The target was the CGNR zinc finger domain-containing protein from an Actinomycetes bacterium, possibly a single domain of it: MDFTHYSDEAVAIAVDLVNSRGSWTGLEYLPDSEAVIRFLGDHGLPAPRSVGKREIENVHTLRERLSAAFTAPDEKTSVNILNKLLDEVGTHPQLTDHDGGGWHLHYVPAGKAVSEQLTAVAAMGLASVIAEHGFRRIGICSADECRDVYIDMSRNKSRRYCDDSCSSRMNVAAYRSRRKQDSA
The binder was an antibody Fv, a VH and a VL domain, with this starting sequence: VH: EVQLVESGGGLVKPGGSLRLSCAASGFTSDNYYDHWVRQAPGKGLEWVSSINSINGFTYYADSVKGRFTISRDNSGNSLFLQMNSLRVEDTAVYYCARMSKEYSGLLYPWKFDNWGQGTLVTVSS VL: QSVLTQTPSASGTPGQRVTISCSGSRSIIDTRYLYWFQQFPGAAPQLLIYRVNERASGVPARFSGSKSDTSASLAISGLRSEDEAHYYCAAKEKFSSSLVFGGGTKVTVL

Predicted starting complex, target first:
Amino acid sequence: MDFTHYSDEAVAIAVDLVNSRGSWTGLEYLPDSEAVIRFLGDHGLPAPRSVGKREIENVHTLRERLSAAFTAPDEKTSVNILNKLLDEVGTHPQLTDHDGGGWHLHYVPAGKAVSEQLTAVAAMGLASVIAEHGFRRIGICSADECRDVYIDMSRNKSRRYCDDSCSSRMNVAAYRSRRKQDSA
Amino acid sequence: EVQLVESGGGLVKPGGSLRLSCAASGFTSDNYYDHWVRQAPGKGLEWVSSINSINGFTYYADSVKGRFTISRDNSGNSLFLQMNSLRVEDTAVYYCARMSKEYSGLLYPWKFDNWGQGTLVTVSS
Amino acid sequence: QSVLTQTPSASGTPGQRVTISCSGSRSIIDTRYLYWFQQFPGAAPQLLIYRVNERASGVPARFSGSKSDTSASLAISGLRSEDEAHYYCAAKEKFSSSLVFGGGTKVTVL
Repeated sequence: MDFTHYSDEAVAIAVDLVNSRGSWTGLEYLPDSEAVIRFLGDHGLPAPRSVGKREIENVHTLRERLSAAFTAPDEKTSVNILNKLLDEVGTHPQLTDHDGGGWHLHYVPAGKAVSEQLTAVAAMGLASVIAEHGFRRIGICSADECRDVYIDMSRNKSRRYCDDSCSSRMNVAAYRSRRKQDSA
Repeated sequence: EVQLVESGGGLVKPGGSLRLSCAASGFTSDNYYDHWVRQAPGKGLEWVSSINSINGFTYYADSVKGRFTISRDNSGNSLFLQMNSLRVEDTAVYYCARMSKEYSGLLYPWKFDNWGQGTLVTVSS
Repeated sequence: QSVLTQTPSASGTPGQRVTISCSGSRSIIDTRYLYWFQQFPGAAPQLLIYRVNERASGVPARFSGSKSDTSASLAISGLRSEDEAHYYCAAKEKFSSSLVFGGGTKVTVL
């Protein structure tokens, strides 16, 4: 079975969901129904006509629990969080061949709520990273004032930043610090 | 091979209506946003409306909310913009554009490289 | 609604490097949803750069993109007469309803 295609999108959902609380900006990027529906659409997921306030709160709670899995001090702690999430939504595998490209596994929750669907997809995405690539692929941005998360797919596990913006910002700061020291 | 072609532009009086169409051909991705983007004469580009291919949800710029309606057919081969209560400031070339998710880079999904040639809408008394 | 602010014009002689800036908030200046377009008179916009610094198919290496926290830049090295056009930055906030364009920069080749 090839999990690479599925896990890439599921991983993107997990990363984007955690980072939807902008740790650098302090902004809430999923404040309302329209924002959650857009998040679902951006990831190619079906969405209801509207998302109720309680479901938005459930999505934010899921985000905090996923964040705990990303920031866990060790693999066992992260795995325990993920397994509890998957158990709570009743996640189960199903075979599908909707595009004629052959049978492949989907992991679906027992319920149809937005928060339950996101839980199943995001927790499976992160679980797949741990199982296929190892816990050390999970990263927290090293840039000052940023706590966004990322998955390090680099060959040498050398990634330190959540995106090029944080990398560029920290490289400029390091250059300026070296020039101050050298001028003394 | 891939192509977007707008039609339905023309001259209309303020308060009038027009319906724009955009024909899409040669596309293979199922995951995309279709956009209407307009450009008033001698001015820059302005986003008007979008629709998501998966869930069918629609989005509008504040300047057109309540007056314009974006829609598509089930095949994704036709995109429409129903423009009601037209104003002089709606005068522009209207482009349709498709923003498609790149399957090989799921964390970096959206190319924005497919644009039609535009159709002119003139709102004048 | 979010705003992208561009310098309105830039110029250079053939062979020079021209840099165009585009400013906005951190929430709209985002790696995944930042684009640059080239537009010639009477034509549709053409994608040059997506994801800050990735060139679209067929775009010459003399076009390059970069960003900081609140600003994005397009650089044209080895400026040529065919580069005379309007250039637009655009962004989709990853958690917002808006697709936003900058006001455009006219590049003139002297």

Numbering runs sequentially along each chain. No complex was solved and no affinity was measured: both the structures and the verdicts on binding were computed.

The site was built mostly from helices, with loops at its edge. It was rich in acidic residues (E9, D16, D42, D148, D163, D164), interspersed with basic ones (R38, R49, R169). Between them lay an aromatic and aliphatic area that included W24, L27, Y29, L30 and F39, and a small-residue stretch around G41, G44 and A47. In the starting model, VH reached D42 through Y33 and W110, E9 through K101, and I37 and R49 through F57. VL placed R32 against D16, K92 against D42, D69 against R169, and F95 among S20, Y29 and F39. Each variant below was compared with the best design so far, called the parent.

**Variant 1: VH N52I + F57L, VL K92R**

Two edits fell in CDR-H2 and one in CDR-L3. In the parent, N52 made slight contact with G41, F57 lay against I37 and R49, and K92 formed a salt bridge with D42. The variant ranked far lower, and the parent was kept. The model gave no trustworthy placement for any of the three new side chains, so the contacts could not explain the drop or divide it among the edits. The loss of the F57 ring was one possible contributor.

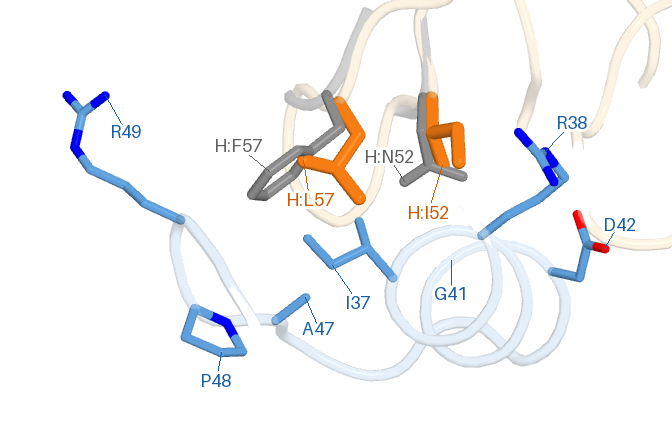
VH F57L and N52I near I37, R38, G41 and R49 of the target, with the variant laid onto the earlier pose; the old side chains are gray, the new ones orange and the target's residues blue. Here and below, any dashes link polar atoms that lie close in one sampled model; the description keeps to bonds found in a majority of the models.

**Variant 2: VH S104T**

This edit exchanged one small hydroxyl residue for another in CDR-H3, where S104 had no lasting contact with the target. Predicted affinity was essentially unchanged, and the parent stayed in place. T104 also found no steady partner. The modelled pose moved somewhat, with K101 now bonding to the backbone of D42, Y103 meeting H5 and Y108 meeting D8, but these contacts brought no predicted gain. The likeliest reading is that a small, conservative change away from the target had little to act on.

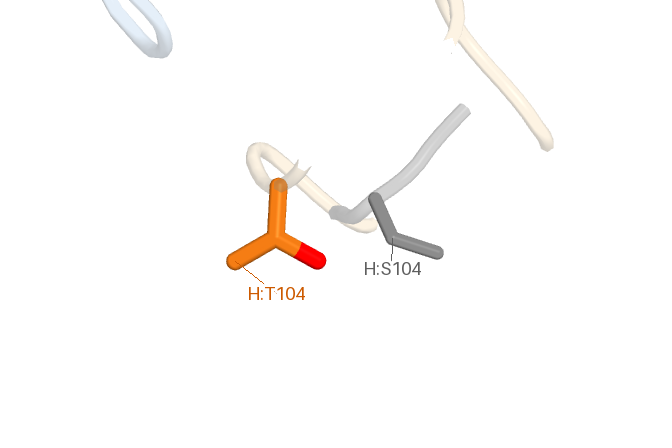
VH S104T in CDR-H3, with no target residue close enough to be drawn.

**Variant 3: VH Y103I + L106G, VL Y33H**

Two CDR-H3 residues and one in CDR-L1 were replaced together. Y103 had no steady contact, L106 rested against E9, and VL Y33 touched D42 only lightly. The variant came out ahead in the prediction, and all three edits were carried forward. I103 made a light contact with H5, while G106 and H33 had no steady one. The pose shifted as well: K101 bonded to the backbone of D42, R26 to the backbone of W24, and D30 lay against T25. Removing an apolar side chain from beside acidic E9 may have helped, but the three edits cannot be separated.

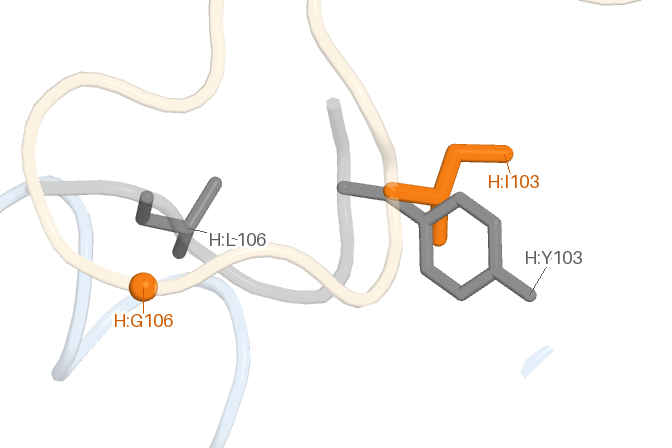
VH L106G and Y103I in CDR-H3, with the old binder laid onto the new pose and no target residue close enough to be drawn.

**Variant 4: VL N53V**

N53 in CDR-L2 only grazed D164. Changing it to valine was predicted to boost binding, and V53 joined the parent. The new side chain settled more fully against D164. An apolar residue is not an obvious partner for an aspartate, so the gain probably came from closer contact rather than from charge or polarity.

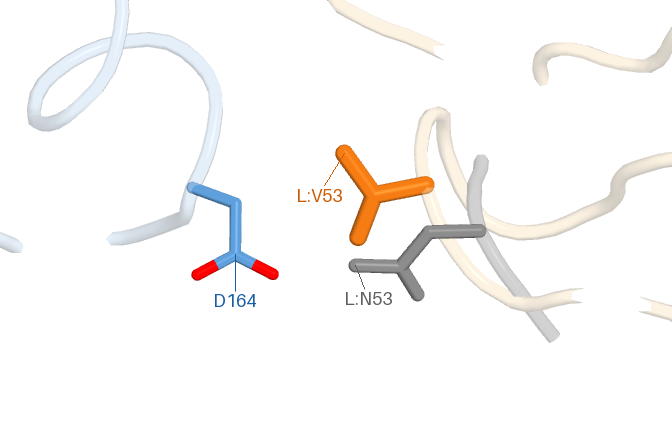
VL N53V beside D164 of the target.

**Variant 5: VH Y108W + VL K94L**

Y108 in CDR-H3 had no steady contact. K94 in CDR-L3 did two jobs, lying against Y29 and forming a salt bridge with D148. The pair ranked far lower, and neither edit was kept. W108 reached D42, and L94 stayed against Y29 while its backbone bonded to R38, but leucine could not replace the lysine's charge. R32 now paired with D148 and R51 with D163, whereas Y59 lost R38 and R26 lost W24. The missing charge at position 94 is a plausible cause, though W108 may have contributed.

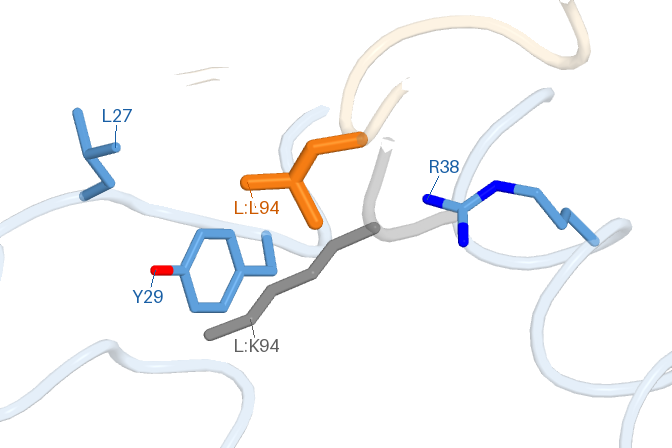
VL K94L near L27, Y29 and R38 of the target, with the old binder laid onto the new pose.

**Variant 6: VL K92R + S98I**

Both edits lay in CDR-L3. K92 held a salt bridge with D42, and S98 had no steady contact with the target. Together they were expected to help, and both were carried forward. R92 kept the salt bridge, as its retained positive charge would allow, and I98 still stood clear of the target. The contacts therefore did not show where the gain arose. K92R had also been part of the poorly ranked first variant, so its own effect remained unsettled.

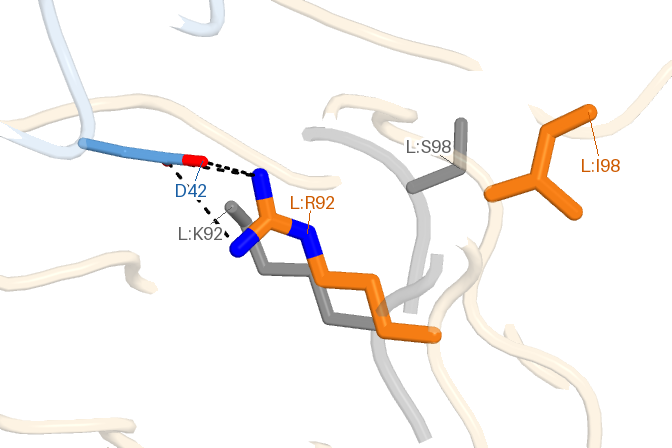
VL K92R and S98I in CDR-L3, with D42 of the target.

**Variant 7: VH Y59A + VL S27Y + R51H**

Y59 in CDR-H2 lay against R38. In VL, S27 was lightly in touch with T25, L27 and Y29, and R51 with D163. This combination was predicted to diminish binding, and the parent was retained. A59 lost its contact with the target, Y27 settled on L27, and H51 gained a hydrogen bond to D163. Elsewhere, Y33, N52 and F57 picked up contacts with D42, G41 and E34, but F57 left R49, R26 lost the backbone of W24, and K67 lost S165. Cutting the Y59 ring back to a methyl group may have cost useful contact surface, though the decline cannot be pinned on one edit.

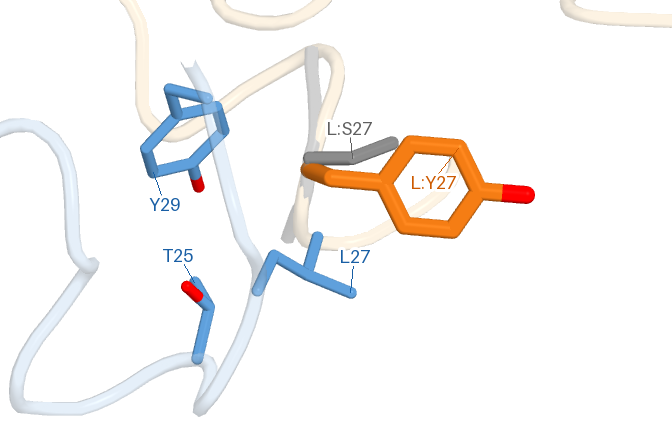
VL S27Y near T25, L27 and Y29 of the target.

**Variant 8: VH G106R + VL R26F + D30F**

G106, introduced earlier, only brushed D8. R26 had a larger role: it bonded to the backbone of W24, lay against W24 and T25, and formed a salt bridge with E145. D30 touched W24 and T25 and bonded to Y29. Predicted affinity fell sharply, and none of the edits was adopted. R106 made only a passing contact with D164, F26 had no steady partner, and F30 kept W24 alone. F95 also lost L30 and F39. Phenylalanine can supply neither the charge of R26 nor the polar bond of D30, which probably contributed, although R106 was changed at the same time.

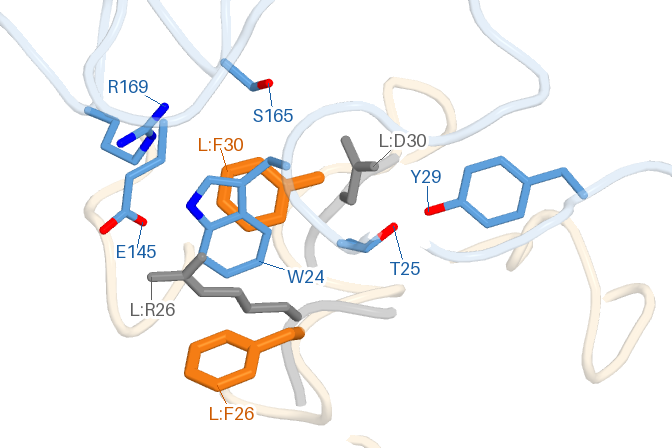
VL D30F and R26F near W24, T25, Y29 and E145 of the target.

**Variant 9: VH N55Y + VL D30F + E54P**

N55 in CDR-H2 made light contact with I37, G41 and A47. D30 touched W24 and T25 and bonded to Y29, while E54 in CDR-L2 sat near D164, a residue of like charge. The variant ranked far lower, and the parent stood. Y55 gained much, reaching G41, P46 and A47 and bonding to the backbone of L45 and A47. F30 kept W24 and T25 but not the bond to Y29, and P54 stayed in light contact with D164. In exchange, I54 lost G44 and F57 lost R49. New contacts at Y55 evidently did not make up for the rest, and the lost polar bond at position 30 is one likely factor among three edits.

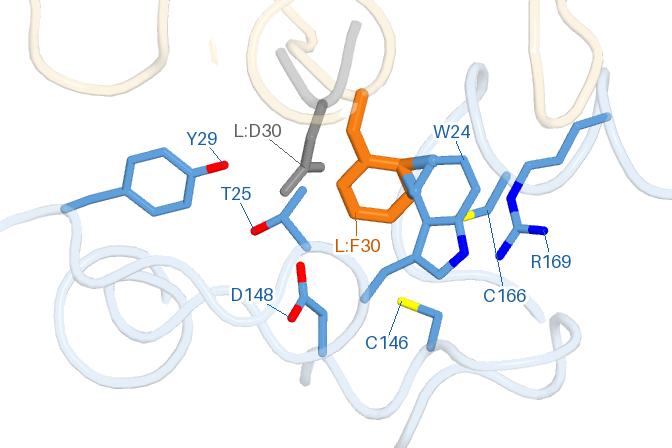
VL D30F near W24, T25, Y29 and D148 of the target.

**Variant 10: VL S27G**

S27 had light contact with T25, L27 and Y29. Trimming it to glycine left predicted affinity about level, and the parent was unchanged. G27 stayed near the same three residues, which suggests that the serine hydroxyl contributed little there.

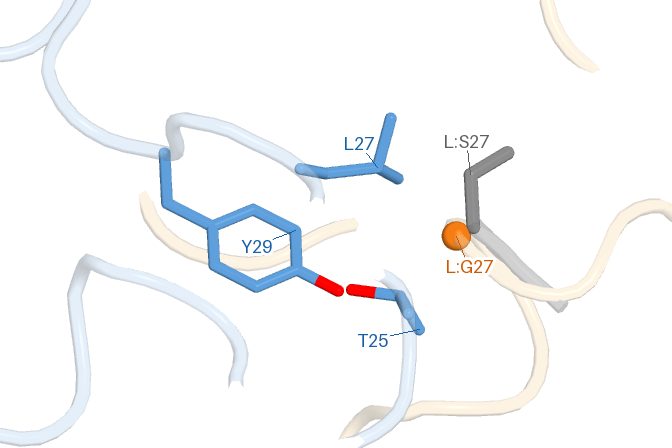
VL S27G near T25, L27 and Y29 of the target.

**Variant 11: VL R26Y + R32N**

Both edits removed a positive charge from CDR-L1. R26 bonded to the backbone of W24, lay against W24 and T25, and paired with E145; R32 paired with D16 and rested against D163. The double variant came out behind in the prediction and was set aside. Y26 still covered W24 and T25, and N32 still met D163, but both salt bridges were gone. Their loss beside acidic residues is the likely reason, though the two positions cannot be weighed separately.

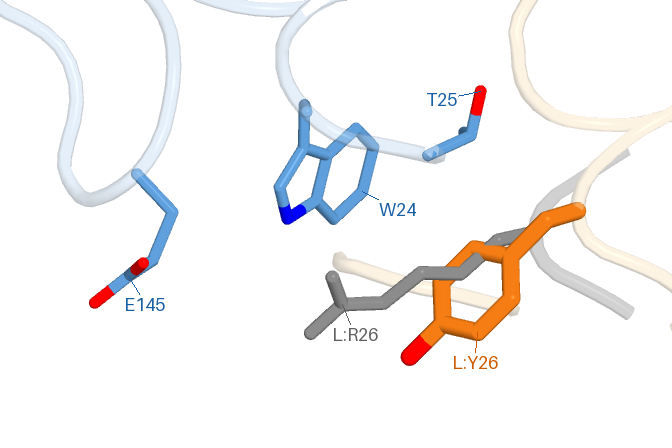
VL R26Y near W24, T25 and E145 of the target.

**Variant 12: VH L107V + VL V52L**

L107 in CDR-H3 had no steady contact, while V52 in CDR-L2 lay against S165. Exchanging one aliphatic residue for another at both positions was expected to hurt, and the parent was kept. V107 remained without a partner and L52 still met S165. Y108 gained contact and a hydrogen bond with D16, while D30 lost its bond to Y29. That loss may have mattered, but the direct contacts did not explain the result.

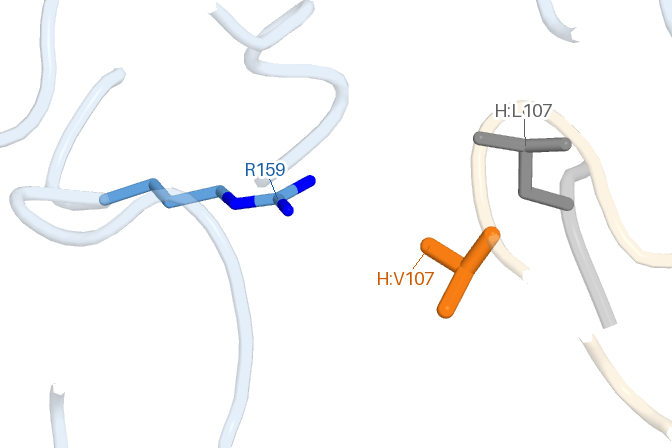
VH L107V near R159 of the target, with the old binder laid onto the new pose.

**Variant 13: VL V52N**

Here V52, which lay against S165, was changed alone, to a polar residue. Predicted affinity fell, and V52 stayed. N52 had no steady contact with the target, and three neighboring interactions disappeared: D30 with Y29, K67 with S165, and the D69 salt bridge with R169. An apolar side chain seems to suit this position better than a polar one.

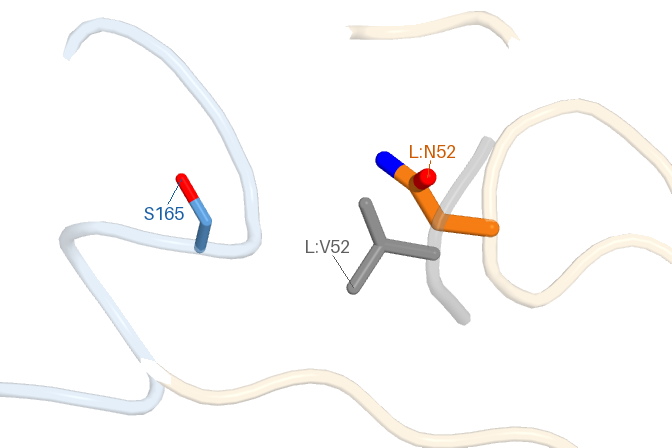
VL V52N near S165 of the target.

**Variant 14: VL S96Y**

S96 in CDR-L3 made only light contact with R38. Putting a tyrosine there was predicted to weaken binding, and the parent held. Y96 touched R38 no more firmly than serine had, while neighboring F95 lost L30. The larger ring may have disturbed F95 without earning a contact of its own.

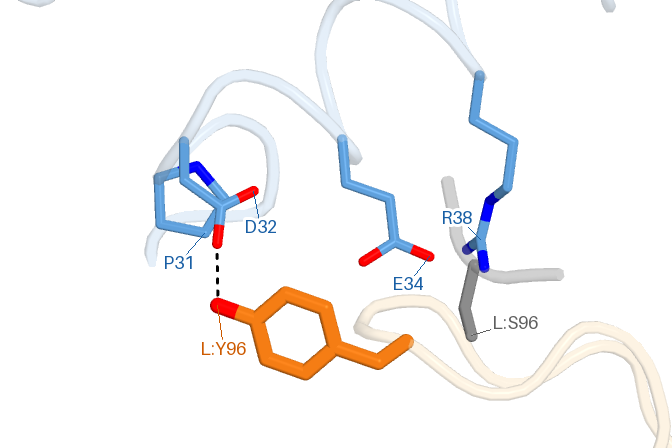
VL S96Y near P31, D32, E34 and R38 of the target, with the old binder laid onto the new pose.

**Variant 15: VL I29L**

I29 in CDR-L1 was in slight contact with W24. Its replacement by leucine, an isomer of the same size, ranked higher, and L29 was carried forward. L29 kept its light touch on W24 and added another on S165. D69 now also lay near E145, a like charge that would not be expected to help. The modest change in contacts left the gain largely unexplained.

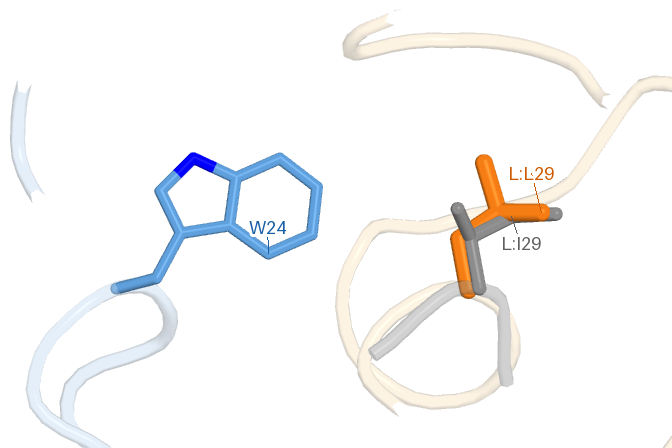
VL I29L near W24 of the target.

**Variant 16: VH S104T**

The serine-to-threonine edit was made again, now on the updated parent, where S104 still had no steady contact. It made no clear difference to the prediction, and S104 remained. T104 was equally remote from the target. Y59 gained contact with E34, without visible benefit.

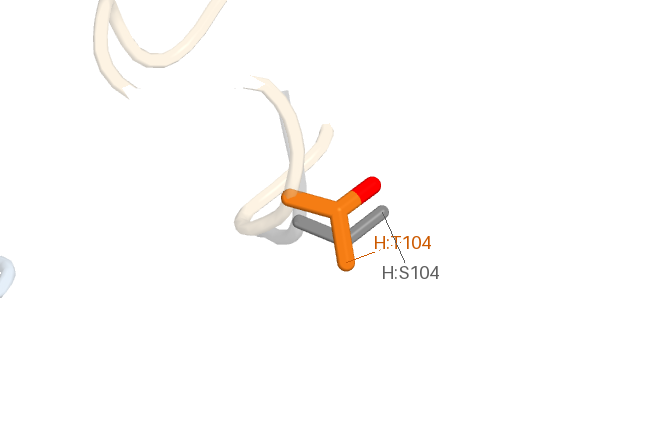
VH S104T in CDR-H3, with no target residue close enough to be drawn.

**Variant 17: VH N52I**

N52 now lay against G41, and this time it was changed alone. The variant ranked lower, and N52 was retained. I52 lost G41 and made only slight contact with R38. The bulkier, apolar side chain probably suited this polar neighborhood less well than asparagine.

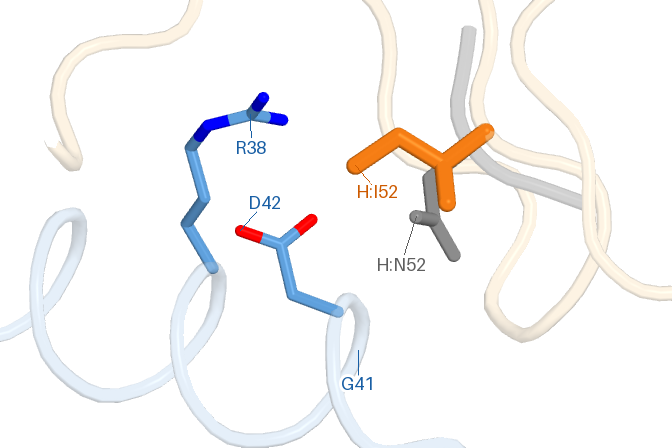
VH N52I near R38, G41 and D42 of the target.

**The final design**

The best design was therefore the parent left standing after the last comparison. It carried VH Y103I + L106G and VL I29L + Y33H + N53V + K92R + S98I, and it ranked far higher than the starting design: VH: EVQLVESGGGLVKPGGSLRLSCAASGFTSDNYYDHWVRQAPGKGLEWVSSINSINGFTYYADSVKGRFTISRDNSGNSLFLQMNSLRVEDTAVYYCARMSKEISGGLYPWKFDNWGQGTLVTVSS VL: QSVLTQTPSASGTPGQRVTISCSGSRSILDTRHLYWFQQFPGAAPQLLIYRVVERASGVPARFSGSKSDTSASLAISGLRSEDEAHYYCAAREKFSSILVFGGGTKVTVL

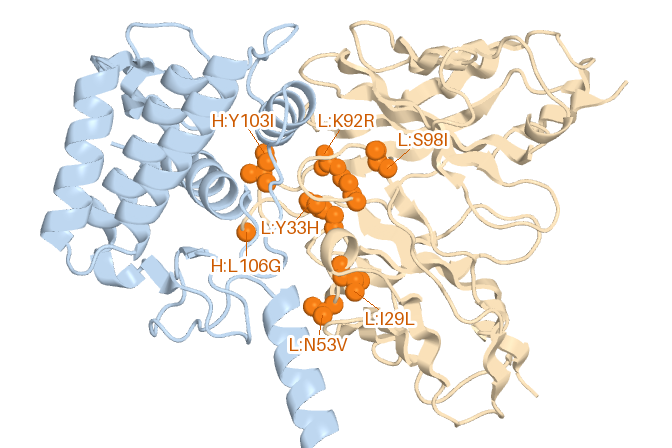
The whole final complex, with the target in pale blue, the binder in pale orange and the side chains that differ from the start as orange spheres.

**What this target wants from a binder**

The predictions favor positive charge on VL facing the target's acidic residues. In the final model R26 paired with E145, R32 with D16, R92 with D42 and K94 with D148. Every variant that removed the charge at 26, 32 or 94 ranked lower, though always alongside another edit. At 92, both lysine and arginine held D42. On VH, K101 served E9 and the backbone of D42, but it was never tested.

VL D30 should probably stay acidic or at least polar, since it bonded to Y29 and both variants with phenylalanine there fell far behind, each in company. In CDR-L2, valine is favored at 52, where asparagine alone and leucine in a pair both ranked lower, and at 53, where it replaced asparagine with a predicted gain. Leucine is favored over isoleucine at 29.

On VH, N52 is best left as asparagine beside G41. F57 and Y59 offer aromatic surface to I37, R49 and R38, and the variants that removed either ring did worse, again with other edits present. VH S104 and VL S27 tolerated small substitutions.

What the predictions advise against is trading charged or polar contacts for aromatic or aliphatic bulk, and adding a large ring at VL 96. New contacts alone were a poor guide: several variants gained them and still ranked lower.